Q: What surface does this nanobody cover on its target, a CENP-V/GFA domain-containing protein from Glomerellales?

Target: MAISSCLCQALKIKIPGRPMAAALCHCSDCRKISGGAFGFNWVVALKDVEITGIPKTFSTTANSGNTVTSHFCNNCGVTLWRDGPASDGLMYLKAGTLDDFNDQKSVTPMAEIFVSKRLSWLGPVPGAAQKLEMK

Starting nanobody: QVQLVETGGGLVQPGGSLRLSCAASGFTFSDHDFGWARQVPGKGLEWVSYIRYNGLRMYQDSVKGRFTISRDNAKSTVYLQMNSLKPEDTAVYYCATRNARQPGSIDSESWGQGTQVTVSS

Here is the predicted structure of the unmutated complex.
């Protein structure tokens, strides 16, 4: 089991110690949400998570017309995950919020998505599939 | 028009149990998230529990293990089972909802009128 949490600990997520998938996302939304050069997501099944605390949410409409909802701590502002109907049953956990992140040293992203938007000073992750969009 | 009607409040002794119900109408129930918030005397409104359209349940730390939220889409009703009640659980409990399929601003919830829960000897 692994634990993800916000800075103030009001919001915690207990999850399996290994994700179904791990990926980098280079789209502009993921950069804005993370405040970094890209998003780093663990994909986990919602049925396998236990959430403590109640997040604030913000929803946007993707190009597909589907709603995507960000879940963040209303006290300290950290975004822990995103989900929506297009990803029904799945949680896109922000992997940087894992408390024991370094214990996952062998977990390399299996894919990078929206790679046409990757900042030019970043090299591709070795071994990761390079995808123009979500798939 | 969105309507939420809470029932099931009352007076109970410490250690007792209550089950709150929130009957919903005027919208597609299965598209909505629901929550229970409480107004403790002298304090602000706080979220207690939340259930997403897909059944994902969330709880404030102080009630986790004692309270259980559930939903019955066929009856358009949300429940809060409250066990091991404490005097600090005394509050007016409100049911709230938002359309999970609609792009939303913060504060887009619709609220019921509330039901009083009093935990006292």
């Amino acid at each position: 089991m692994a634990i993800s949490s916000c800075l103030c600990q009001a919001l915690k997520i207990k999850i399996p110690g290994r994700p179904m998938a791990a990926a980098l996302c280079h789209c502009s939304d993921c950069r804005k949400i993370s405040g970094g050069a890209f998003g780093f997501n663990w994909v986990v099944a919602l049925k396998d998570v236990e959430i403590t605390g109640i997040p604030k949410t913000f929803s946007t409409t993707a190009n597909s017309g589907n709603t995507v909802t960000s879940h963040f701590c209303n006290n300290c502002g950290v975004t822990l995950w995103r989900d929506g109907p297009a990803s029904d049953g799945l949680m896109y956990l922000k992997a940087g919020t894992l408390d024991d992140f370094n214990d996952q040293k062998s977990v390399t992203p299996m894919a990078e998505i929206f790679v046409s938007k990757r900042l030019s000073w970043l090299g591709p992750v070795p071994g990761a599939a390079q995808k123009l969009e979500m798939k | 028009q969105v309507q939420l009607v809470e029932t099931g409040g009352g007076l109970v002794q410490p250690g007792g149990s209550l089950r709150l119900s929130c009957a919903a109408s005027g919208f597609t129930f299965s598209d909505h998230d629901f929550g229970w918030a409480r107004q403790v005397p002298g304090k602000g409104l706080e979220w207690v529990s939340y259930i997403r359209y897909n059944g994902l349940r969330m709880y404030q730390d102080s009630v986790k293990g004692r309270f259980t939220i559930s939903r019955d889409n066929a009856k358009s009703t949300v429940y809060l089972q409250m066990n091991s009640l404490k005097p600090e659980d005394t509050a007016v409990y409100y049911c709230a909802t938002r359309n999970a399929r609609q792009p939303g601003s913060i504060d887009s919830e619709s609220w019921g009128q509330g039901t009083q829960v009093t935990v006292s000897s």

A: It lies across strands and adjoining loops, chiefly target residues 50 to 61, and reaches the helical L46 and the loop residue P85. Every structure and binding outcome here is predicted rather than measured. Numbering runs sequentially along each chain, without an antibody scheme. Each mutant is compared with the baseline, the best design so far.

Q: What does N54I in CDR2 do?

A: It is predicted to be tolerated, with no clear gain. The asparagine only grazes target L46 and D88, while isoleucine rests against L46. The baseline stays, as it does unless a mutant improves on it.

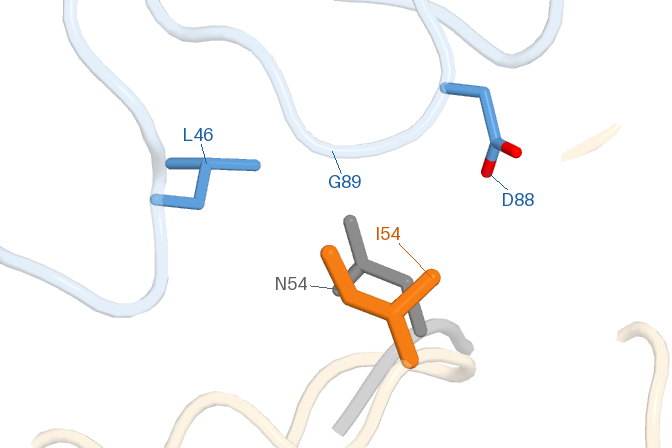
N54I, with the old side chain gray, the new one orange, and target L46, D88 and G89 blue. Here and below, any dashes link polar atoms that lie close in one sampled model; the text goes by what most predictions agree on, which may be fewer bonds.

Q: And reversing a CDR3 charge with R101D?

A: Predicted binding is about the same. R101 lies against target P85 and makes a backbone hydrogen bond to T67. Aspartate touches T67 and hydrogen-bonds to target T69, but sits near the similarly charged D83, so gains and costs may cancel.

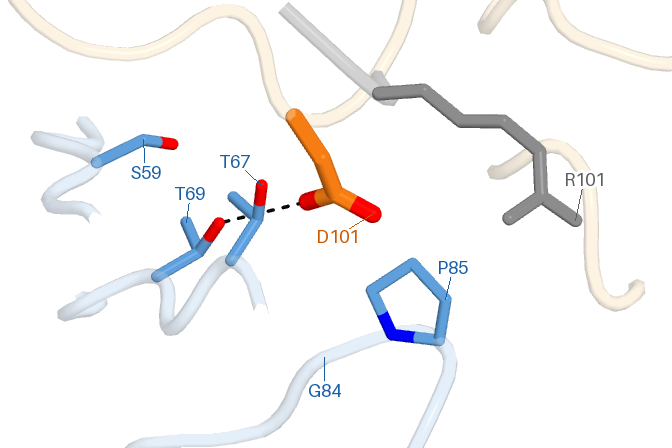
R101D with target T67, T69 and P85.

Q: How does R52F in CDR2 fare?

A: This mutation is predicted to be tolerated. Arginine's salt bridge to target D83 and hydrogen bond to H71 give way to packing against P55 and W81. The nanobody shifts, gaining some contacts but losing others, including the backbone bond from its Y59 to target G53.

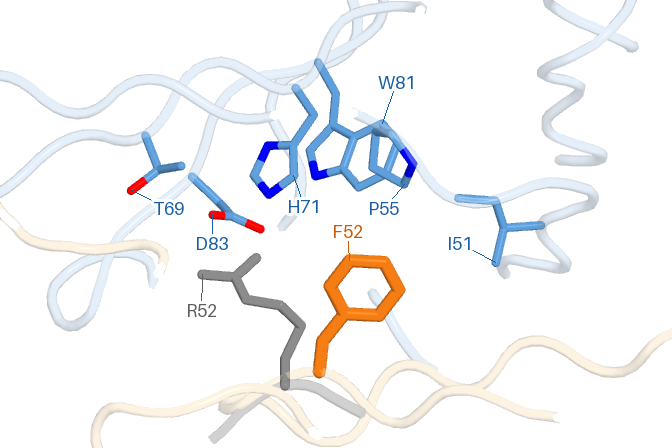
R52F with target P55, H71, W81 and D83.

Q: What if R52G removes that side chain?

A: Predicted binding hardly changes. Glycine makes no lasting contact, though binder Y53 now meets target P85. The arginine's polar bonds appear dispensable, perhaps because they barely repay the cost of displacing water.

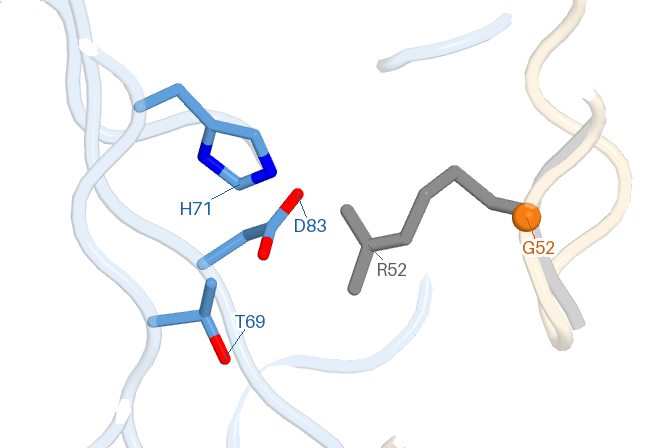
R52G with target T69, H71 and D83.

Q: What about I106H in CDR3?

A: It is predicted to be neutral. Both residues lean on target K56. The mutant adds a backbone hydrogen bond with target T57, and binder Y53 engages G84 and P85, without evident benefit.

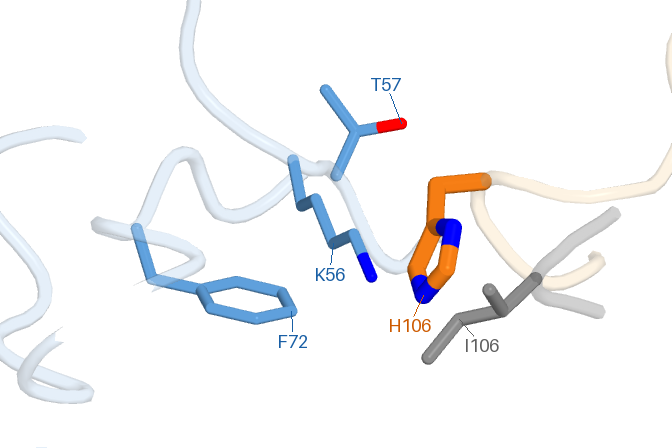
I106H with target K56, T57 and F72.

Q: What happens with Y53N and L56D together in CDR2?

A: The mutant is predicted to bind far worse. In the baseline, binder L56 nestles against target L46 and I51, while Y53 skims G84, P85 and D88. Afterwards, no reliable binding arrangement emerges. Placing a charge against nonpolar side chains is a plausible cause, but the mutations' effects cannot be separated.

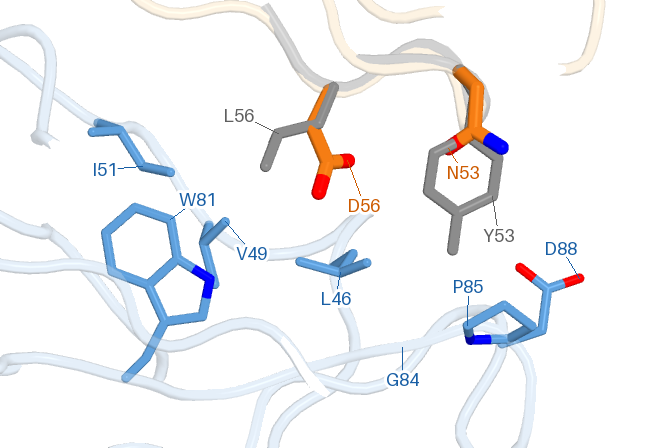
Y53N and L56D laid onto the baseline pose, with target L46, I51, G84 and P85.

Q: And M58K, also in CDR2?

A: This is predicted to be severely damaging. Methionine fits among target I51, P55 and W81, whereas the lysine mutant cannot be placed with confidence. That hydrophobic patch probably cannot compensate for burying a charge.

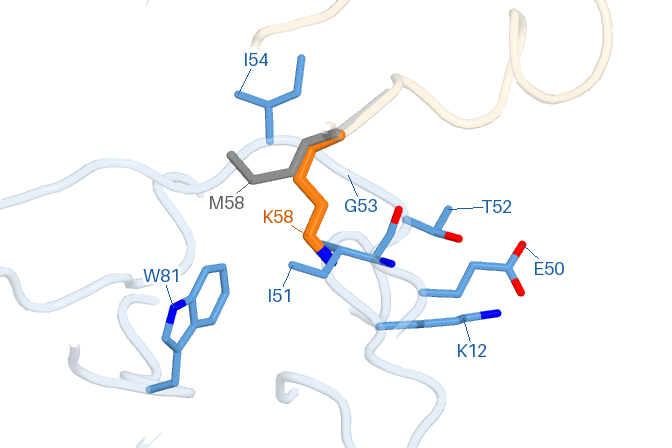
M58K laid onto the baseline pose, with target I51, I54 and W81.

Q: What does L56F do?

A: Predicted binding stays level. Phenylalanine keeps leucine's contacts with target L46 and I51 and adds V49. Elsewhere, CDR3 gains bonds to the target backbone, while the losses include binder M58's contact with W81. The site seems to accept a larger nonpolar residue.

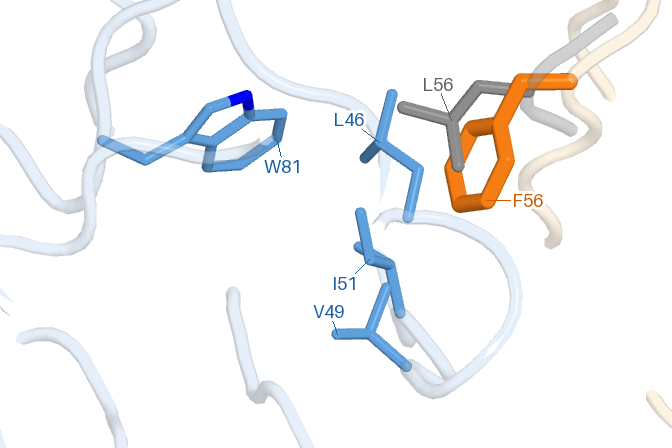
L56F with target L46, V49, I51 and W81.

Q: How about M58Q with G104Y in CDR3?

A: The pair is predicted to bind much worse. Baseline M58 occupies its hydrophobic patch and G104 brushes target F58 and S59, but the mutant's placement is too uncertain to assign contacts. Glutamine may be too polar, echoing M58K, or tyrosine too bulky, or both.

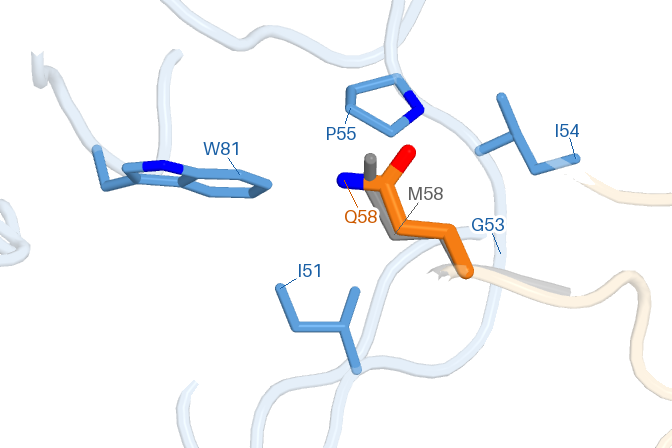
M58Q with target I51, P55 and W81.

Q: What comes of P103T in CDR3?

A: It is predicted to bind better and becomes the baseline. Proline scarcely reaches target S59 and T61, whereas threonine settles against S59 and T60, although binder R101 loses its bond to T67. Releasing proline's backbone constraint may let the loop fit this strand more closely.

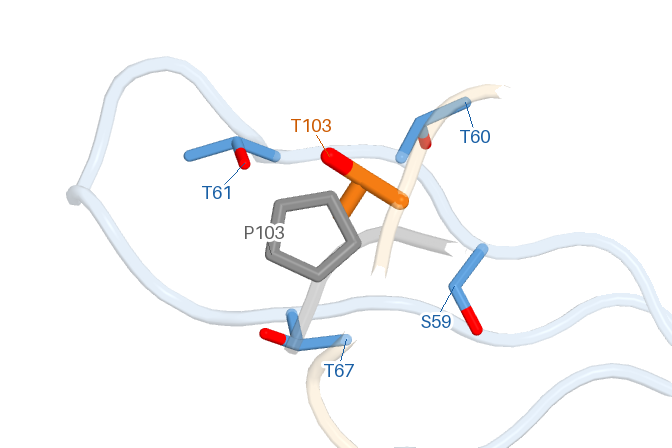
P103T with target S59, T60, T61 and T67.

Q: And adding R52G and R101Y to that?

A: The combination is predicted to be advantageous, and both mutations join P103T in the baseline. Glycine gives up the bonds to target H71 and D83, while tyrosine preserves the contact with P85. Binder Y53 gains a hydrogen bond to the G84 backbone, and binder R98 one to S59, suggesting that the loops settle differently. R52G alone was neutral in the starting design, but neither mutation is isolated here, so the credit belongs to the pair.

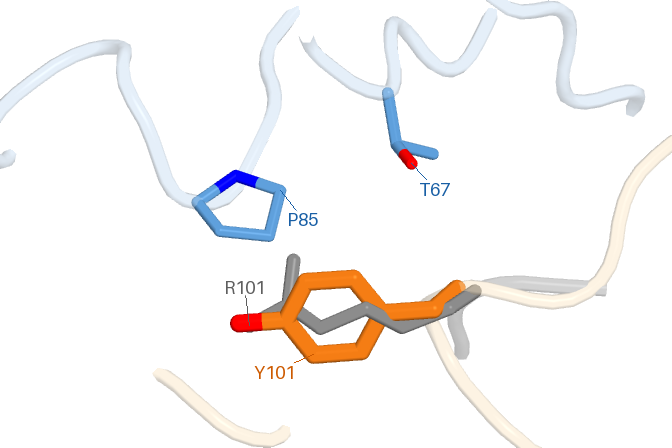
R101Y with target T67 and P85.

Q: What if G52R restores the arginine, alongside Y59L in CDR2?

A: That mutant is predicted to bind worse. The bonds to target H71 and D83 return, and leucine keeps tyrosine's backbone bond to G53. However, binder Y53 loses its bond to G84, and framework K64 loses its packing against target E50 and its bond to the I51 backbone.

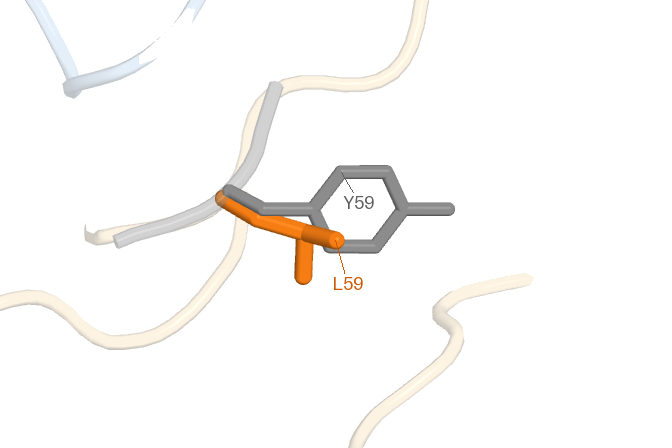
Y59L, with no target residue near enough to be drawn.

Q: Does N99D in CDR3 change anything?

A: It is predicted to be tolerated, without improvement. Neither residue makes a persistent target contact, which may be why the added charge matters little.

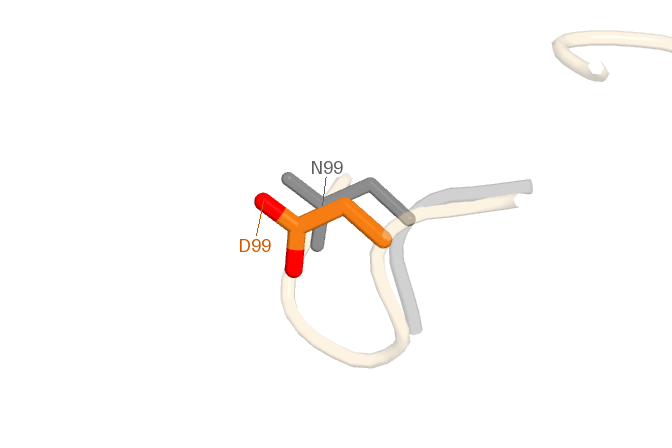
N99D, with no target residue within drawing range.

Q: How does N54I fare on the current baseline?

A: Here it is predicted to be damaging. Asparagine grazes target L46 and D83, and isoleucine only grazes L46 and G89, without its earlier firmer packing. These faint contacts do not explain the decline, but evidently tolerance in one design need not carry over to another.

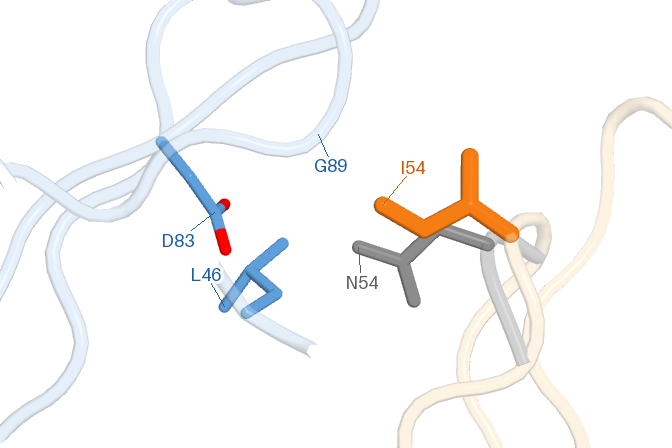
N54I with target L46, D83 and G89.

Q: And Y59L by itself?

A: It is predicted to bind far worse. The backbone bond to target G53 survives, yet binder K64 loses its bond to the I51 backbone, as in the other mutant carrying Y59L. The tyrosine ring may help position K64, and its removal could account for that earlier decline too.

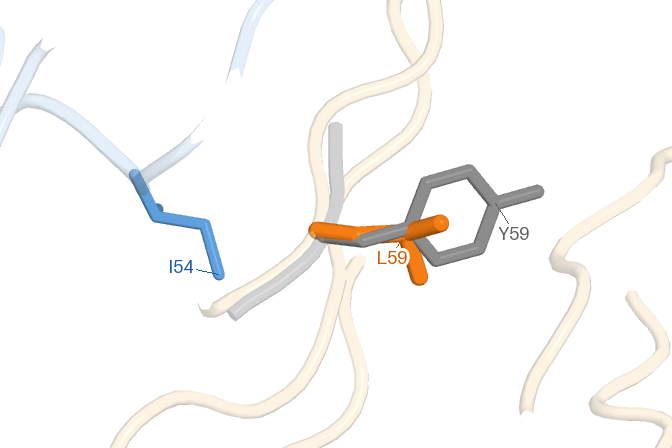
Y59L with target I54.

Q: Which design comes out best overall?

A: The one carrying R52G, R101Y and P103T. It is predicted to bind far better than the start, though its modelled interface is only moderately confident.

Final nanobody: QVQLVETGGGLVQPGGSLRLSCAASGFTFSDHDFGWARQVPGKGLEWVSYIGYNGLRMYQDSVKGRFTISRDNAKSTVYLQMNSLKPEDTAVYYCATRNAYQTGSIDSESWGQGTQVTVSS

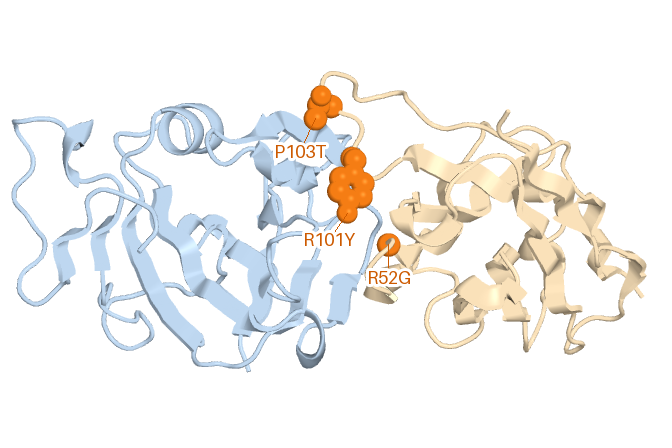
The final complex, with the target pale blue, the binder pale orange, and side chains that differ from the start as orange spheres.

Q: So what does this target want from a binder?

A: The predictions favor a hydrophobic center. Binder position 56 suits leucine or phenylalanine against target L46 and I51, and position 58 suits methionine against I51 and P55. Binder W47 and Y50 cover target I54, while K64 and D107 form salt bridges with target E50 and K56, though no mutant tests those positions.

Around that center, they favor a close fit to the target's strands and loops. Binder Y59 bonds to the G53 backbone, T103 lies against S59 and T60, and G104 pairs with the S59 backbone. Glycine at binder position 52 together with tyrosine at 101 is also favored, with Y53 and Y101 resting on target P85.

They disfavor lysine at binder position 58 and, less certainly because the evidence comes from paired mutations, glutamine at 58 or aspartate at 56. They also favor keeping binder N54 over isoleucine in the final design, and Y59 over leucine, even though that tyrosine bonds to the target through its backbone.